# Mutating a helical minibinder against a putative quinol monooxygenase

A glutamate on a loop is the landmark of this site, lying between a lysine-rich helix and a strand in which isoleucines alternate with polar residues. The target is a putative quinol monooxygenase from Zooshikella, possibly a single domain of it, and the binder is a helical miniprotein of 69 residues.

Target sequence: MKNIIVIAKVESLPEHLEYIQSELLKLVTASRQDTGVIKYDLHQNINNPCQFVFYEIWESEALLEEHEKQEHLKAFIKNTEQKLKSIEIEKLHKVEA

Starting binder sequence: SESELRKEVKKLDVDELEEVIEQLRAEIARLEAEGGPEGEKIAEEYDDLLVFAILLRRIKRSKERKKNQ

Folding the sequences together gives this model.
Amino acid sequence: MKNIIVIAKVESLPEHLEYIQSELLKLVTASRQDTGVIKYDLHQNINNPCQFVFYEIWESEALLEEHEKQEHLKAFIKNTEQKLKSIEIEKLHKVEA
Amino acid sequence: SESELRKEVKKLDVDELEEVIEQLRAEIARLEAEGGPEGEKIAEEYDDLLVFAILLRRIKRSKERKKNQ
């Protein structure tokens, strides 16, 4: 099937920035080992260091769903409770010309 | 099944998600304390759903803030 593009925007509360960045990096390292991941990259906003963007590419929606059940993702969600200002997730297909 | 439960949780608003999250936390704690091997399996399924509900609550709270800006 078609690859799934994920854009996940995460903003840390300022007082938790160092902790959240550490947790985000652990998530990147673990997620790059998940079956079906093609790309899993973390970016930081140039003008606001509290804002981060994941750019992910998954082989299929089914494999993305398996990733969502992994212990490292569950740990990330639990460990960052009350420490994020916002989170936004978009799941996309590439539009072909 | 877990897929059907996730579908139902997706329909909930922020207040309903708060209630589900609290109920799931309590039930997981009970199952881990009292449930033996079967209870532990059920608690793991509830833990998956709990994490999904927490994530959905964050997403929906973020959307509410955007609407109020």
């Amino acid at each position: 099937m078609k690859n799934i593009i994920v854009i996940a925007k995460v903003e840390s509360l300022p007082e938790h920035l160092e902790y959240i960045q550490s947790e985000l990096l652990k998530l990147v390292t673990a997620s790059r080992q998940d079956t079906g991941v093609i790309k899993y990259d973390l970016h930081q906003n140039i003008n606001n260091p509290c804002q981060f963007v994941f750019y992910e590419i998954w082989e299929s929606e089914a494999l993305l769903e398996e990733h969502e059940k992994q212990e490292h993702l569950k740990a990330f969600i639990k460990n960052t409770e009350q420490k994020l200002k916002s989170i936004e997730i978009e799941k996309l297909h590439k539009v072909e010309a | 099944s877990e897929s059907e439960l996730r579908k139902e949780v997706k329909k909930l608003d922020v207040d309903e998600l708060e209630e589900v999250i609290e109920q799931l936390r309590a039930e997981i704690a009970r199952l881990e304390a009292e449930g033996g091997p079967e209870g532990e399996k059920i608690a793991e399924e509830y833990d998956d759903l709990l994490v999904f509900a927490i994530l959905l609550r964050r997403i929906k709270r973020s959307k509410e803030r955007k609407k109020n800006q």

All structures here are computed, and each mutation's effect is inferred from how a predicted interface is rated, with nothing measured. Every round mutates the running best and is compared with it. Mutations are always in the binder.

## 1. Phenylalanine 52 to lysine

Changing phenylalanine 52 to lysine, in the binder's third helix, is expected to reduce affinity. An aromatic ring gives way to a flexible, positively charged side chain. Neither the starting design nor the mutant is placed reliably on the target, so no contact can be blamed. The starting design remains the running best.

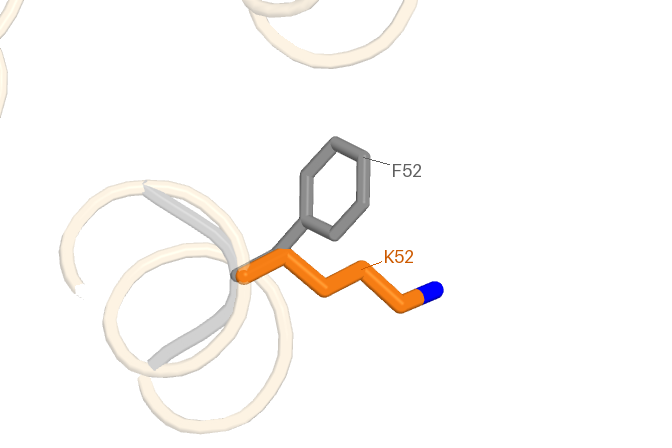
Phenylalanine 52 to lysine, with the old binder overlaid on the new pose, the old side chain gray and the new one orange; target residues, blue in the close-ups, are too distant to appear here. Only one of the repeated predictions is pictured each time, with dashes for its possible hydrogen bonds; the discussion ignores those that don't recur across predictions.

## 2. Aspartate 47 to glutamine and leucine 55 to aspartate

Together, aspartate 47 to glutamine and leucine 55 to aspartate are expected to reduce affinity. The third helix loses a negative charge at one position and gains one, in place of a hydrophobic side chain, two turns later. The binding mode is still uncertain, and this round cannot separate the effects. Both mutations are dropped.

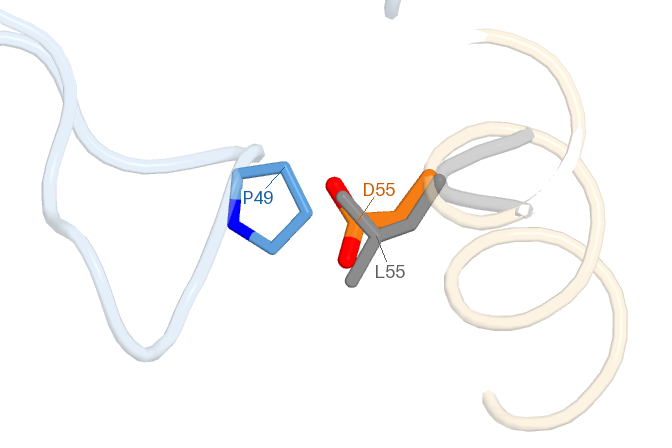
Leucine 55 to aspartate near target Pro49, with the old binder overlaid on the new pose.

## 3. Aspartate 47 to glutamine

On its own, aspartate 47 to glutamine is also expected to reduce affinity. Glutamine can form hydrogen bonds but not salt bridges, so the charge may matter, although no dependable pose supports that inference. Asp47 stays.

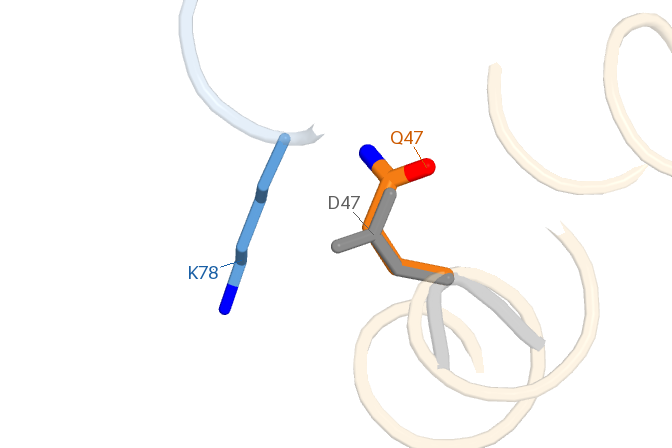
Aspartate 47 to glutamine near target Lys78, with the old binder overlaid on the new pose.

## 4. Arginine 6 to leucine and isoleucine 59 to phenylalanine

Combining arginine 6 to leucine with isoleucine 59 to phenylalanine is expected to leave affinity about the same. The first helix loses a charge and the third gains an aromatic ring. With the docking unresolved, the mutations could be individually neutral or could offset each other. Neither is kept.

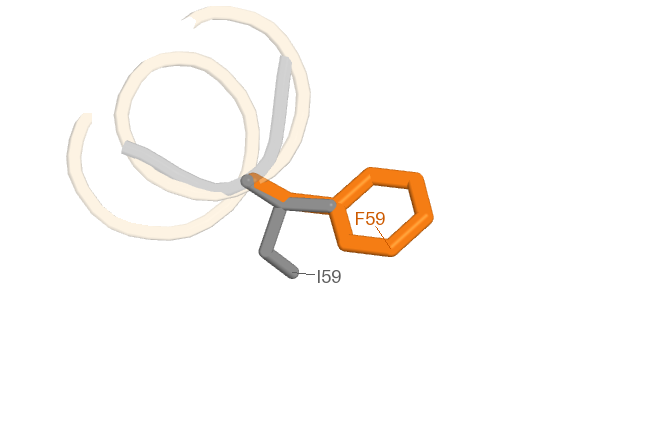
Isoleucine 59 to phenylalanine, with the old binder overlaid on the new pose and no target residue near enough to draw.

## 5. Leucine 55 to valine

Shortening leucine 55 to valine is expected to reduce affinity. Valine is still hydrophobic, but it has less reach and is less favorable in a helix. Either property could contribute, and the model offers no trustworthy contacts to decide between them. The leucine is retained.

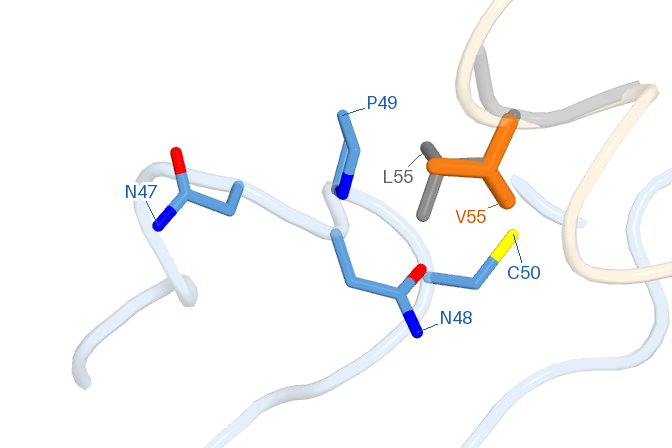
Leucine 55 to valine near target Asn47, Asn48, Pro49 and Cys50, with the old binder overlaid on the new pose.

## 6. Arginine 6 to lysine

With arginine 6 changed to lysine, affinity is expected to fall. This first-helix mutation preserves the positive charge while replacing the broad guanidinium group with an amine. The uncertain pose leaves the loss unexplained, and the mutation is discarded.

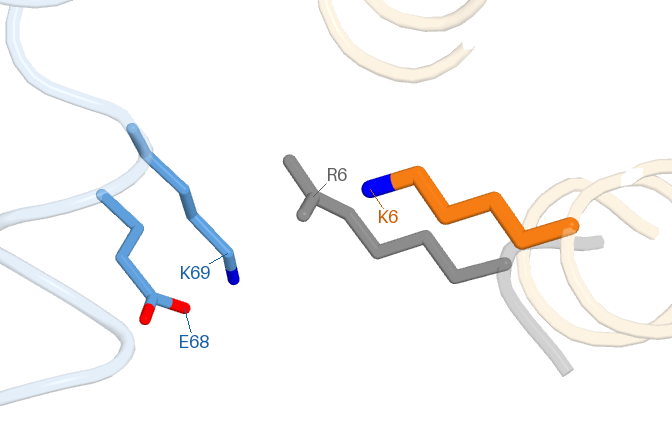
Arginine 6 to lysine, shown with target Glu68 and Lys69.

## 7. Valine 51 to proline

Mutating valine 51 to proline is expected to reduce affinity. Proline lacks the backbone NH that a helix uses for hydrogen bonding and may distort the third helix, though the complex is too poorly defined to confirm this. The running best is unchanged.

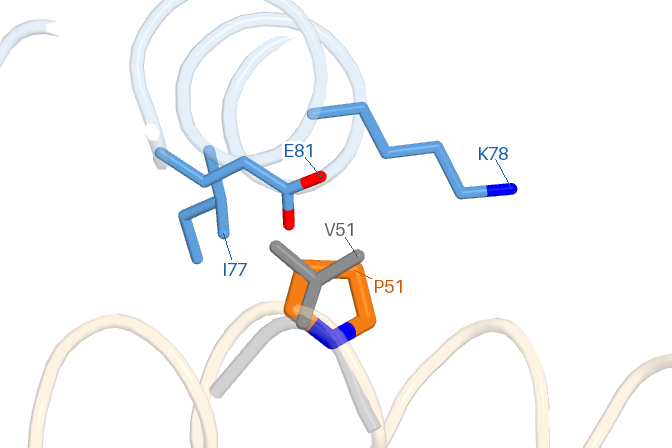
Valine 51 to proline near target Ile77, Lys78 and Glu81, with the old binder overlaid on the new pose.

## 8. Leucine 55 to glutamate and arginine 57 to glutamine

The pairing of leucine 55 to glutamate with arginine 57 to glutamine is expected to reduce affinity. Both make the third helix more negative, and the first also removes hydrophobic surface. No credible pose emerges, neither mutation can be singled out, and both are set aside.

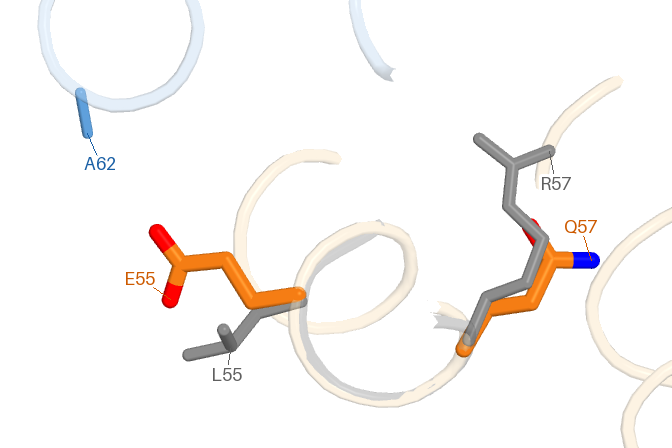
Leucine 55 to glutamate and arginine 57 to glutamine, shown with target Ala62 and the old binder overlaid on the new pose.

## 9. Leucine 55 to histidine

Changing leucine 55 to histidine is expected to reduce affinity, and Leu55 stays. Again there are no reliable contacts to read. However, every design with a smaller, acidic or polar aromatic residue here has fared worse, which suggests a preference for a sizeable aliphatic side chain.

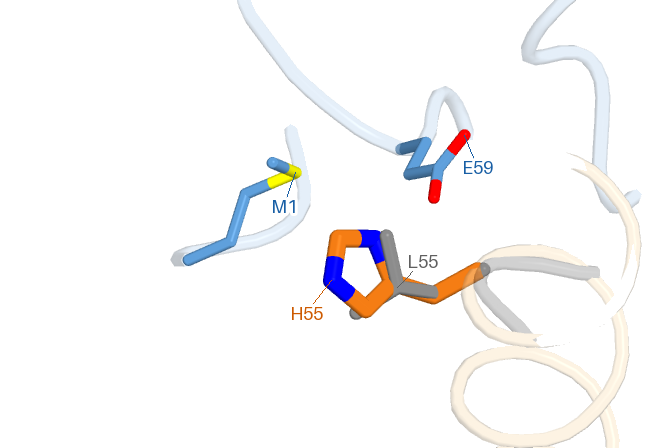
Leucine 55 to histidine, shown with target Met1 and Glu59 and the old binder overlaid on the new pose.

## 10. Valine 51 to glutamate

Lower affinity is expected when valine 51 is changed to glutamate. Unlike proline, glutamate sits comfortably in a helix, so loss of valine's hydrophobic side chain may be the cost the two share. The binder's placement remains in doubt, and the starting design is still the running best.

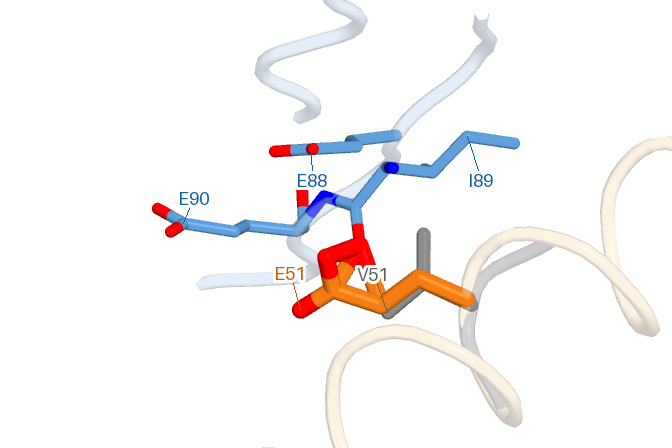
Valine 51 to glutamate, shown with target Glu88, Ile89 and Glu90 and the old binder overlaid on the new pose.

## 11. Arginine 58 to isoleucine

Mutating arginine 58 to isoleucine is expected to enhance affinity greatly. The binder now adopts a well-defined pose, with Ile58 of its third helix resting against the target's loop residue Glu81 and strand residue Ile87.

A compact hydrophobic side chain can cover both an isoleucine and the nonpolar stem of a glutamate. Arginine might seem the natural partner for Glu81, but its long, charged side chain would plausibly be costly to bury beside Ile87. Since the arginine had no reliable pose, this is an inference. The mutant becomes the running best.

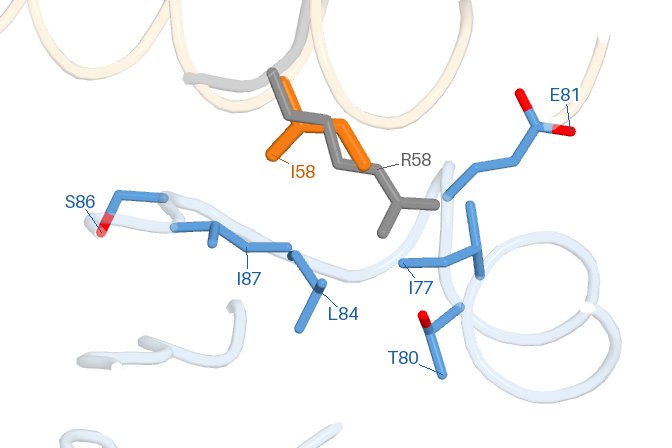
Arginine 58 to isoleucine, shown with target Ile77, Thr80, Glu81, Leu84, Ser86 and Ile87.

## 12. Aspartate 47 to glutamate

Lengthening aspartate 47 to glutamate is expected to reduce affinity. Binder Asp47 forms salt bridges with Lys74 and Lys78, a turn apart on the target's helix. Glu47 lies against Lys78 and keeps that bridge, but loses the one to Lys74.

The extra methylene seems to carry the carboxylate away from the spot where it can serve both lysines. Glutamine, tried earlier, is likewise longer and also lacks the charge. Asp47 is retained.

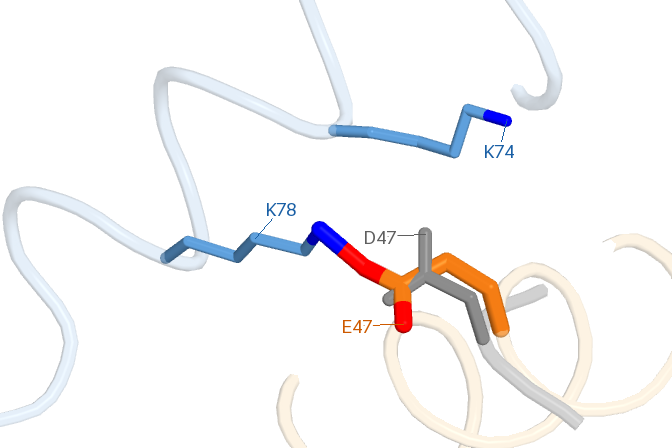
Aspartate 47 to glutamate, shown with target Lys74 and Lys78.

## 13. Serine 62 to threonine

Serine 62 to threonine is expected to enhance affinity. Toward the end of the binder's third helix, Ser62 touches target Ser86 and hydrogen bonds to the backbone of Ile87. Thr62 preserves both interactions and extends the packing to Ile87 and Glu88.

The added methyl group probably fills space along the strand while the hydroxyl continues to satisfy its backbone. This design, carrying Ile58 and Thr62, is the new running best.

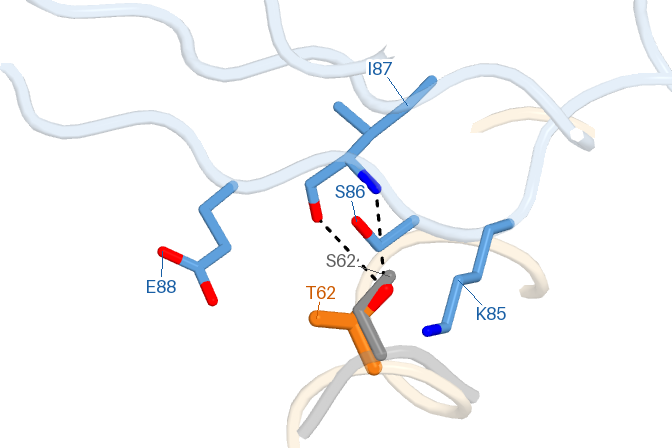
Serine 62 to threonine, shown with target Lys85, Ser86, Ile87 and Glu88.

## 14. Threonine 62 to leucine

Affinity is expected to drop on changing threonine 62 to leucine. Leu62 still meets target Ser86 and Glu88, but gives up both the packing and the backbone hydrogen bond at Ile87. Elsewhere, binder Leu55 trades its contact with target Ile77 for one with Ile89.

A bulkier side chain without a hydroxyl may leave the strand's backbone unsatisfied and shift the helix. Thr62 stays.

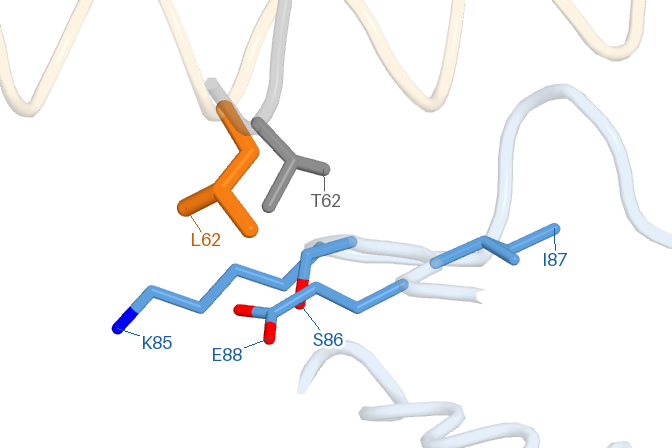
Threonine 62 to leucine, shown with target Lys85, Ser86, Ile87 and Glu88.

## 15. Threonine 62 to isoleucine

Changing threonine 62 to isoleucine is expected to reduce affinity sharply. Ile62 touches only target Ser86, and the hydrogen bond to Ile87 disappears. Binder Leu55 picks up target Ile89, but binder Arg65 loses its hydrogen bond to the backbone of Lys85.

Isoleucine shares threonine's branching, so branching alone does not suffice. Serine and threonine both outperform the hydrophobic residues, suggesting that this position needs a small side chain with a hydroxyl. The mutation is dropped.

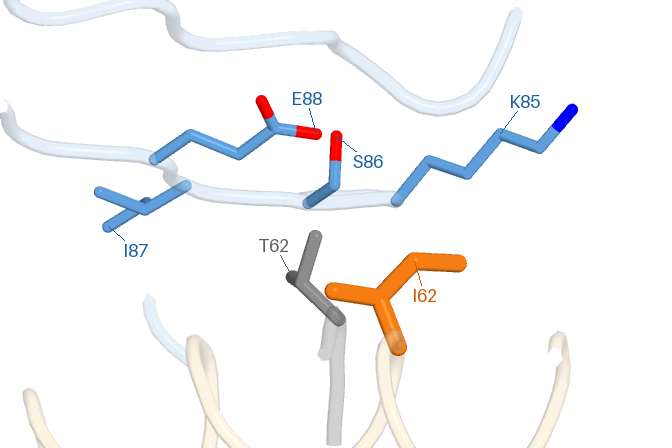
Threonine 62 to isoleucine, shown with target Lys85, Ser86, Ile87 and Glu88.

## 16. Aspartate 48 to asparagine and phenylalanine 52 to lysine

Made together, aspartate 48 to asparagine and phenylalanine 52 to lysine are expected to enhance affinity, and both are kept. Binder Asp48 forms a salt bridge with target Lys74, whereas Asn48 hydrogen bonds to it and also lies against Lys69. Phe52 has no consistent partner on the target, but Lys52 pairs with Glu68.

The binder's first helix also gains salt bridges, Glu2 with target Lys69 and Arg6 with Glu68, while binder Glu44 comes close to the like charge of target Glu71. The wider polar network plausibly outweighs that repulsion, but neither mutation can take the credit alone. Lys52 lowered predicted affinity in round 1, so its value may depend on Asn48 or on an already settled pose.

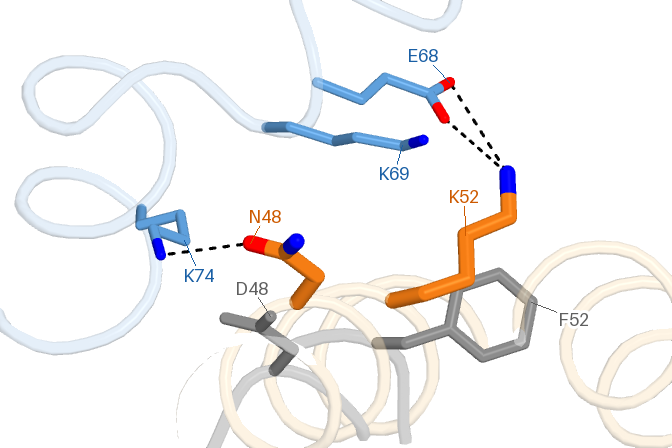
Aspartate 48 to asparagine and phenylalanine 52 to lysine, shown with target Glu68, Lys69 and Lys74.

## The final design

The best design overall comes from round 16 and carries Asn48, Lys52, Ile58 and Thr62. Its interface is modelled with confidence, and its expected affinity is far above that of the starting design.

Final binder sequence: SESELRKEVKKLDVDELEEVIEQLRAEIARLEAEGGPEGEKIAEEYDNLLVKAILLRIIKRTKERKKNQ

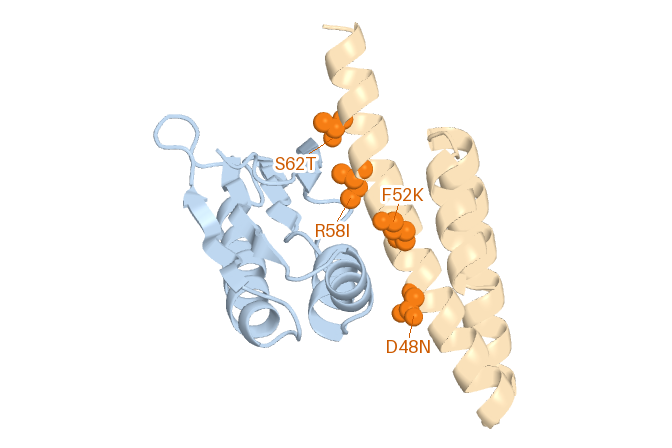
The final complex, with the target pale blue, the binder pale orange and the side chains that differ from the start as orange spheres.

## What the predictions favor

The predictions favor a helix with an aliphatic face covering the target's Ile77, Ile87 and Ile89. Binder Leu55 reaches all of these, with Val51 and Ile54 on the Ile77 side and Ile58 and Ile59 toward the strand. Isoleucine in place of arginine at 58 gives the largest predicted gain.

Along the strand, they favor a small hydroxyl-bearing residue at binder position 62, preferably threonine, to hydrogen bond with the backbone of target Ile87. Binder Arg65 adds a bond to the backbone of Lys85, and Lys66 pairs with Glu88.

Around this core, the target's charges call for complementary partners. The short binder Asp47 bridges Lys74 and Lys78, supported by Asn48 at Lys74. Binder Arg25 and Arg57 meet Glu81, Arg6 and Lys52 meet Glu68, and Glu2 meets Lys69. Several of these assignments rest on the final model alone.

The changes to avoid, on these predictions, are a return to arginine at binder position 58, proline or glutamate at 51, a smaller or polar residue at 55, a longer side chain at 47, and a bulky hydrophobic residue at 62.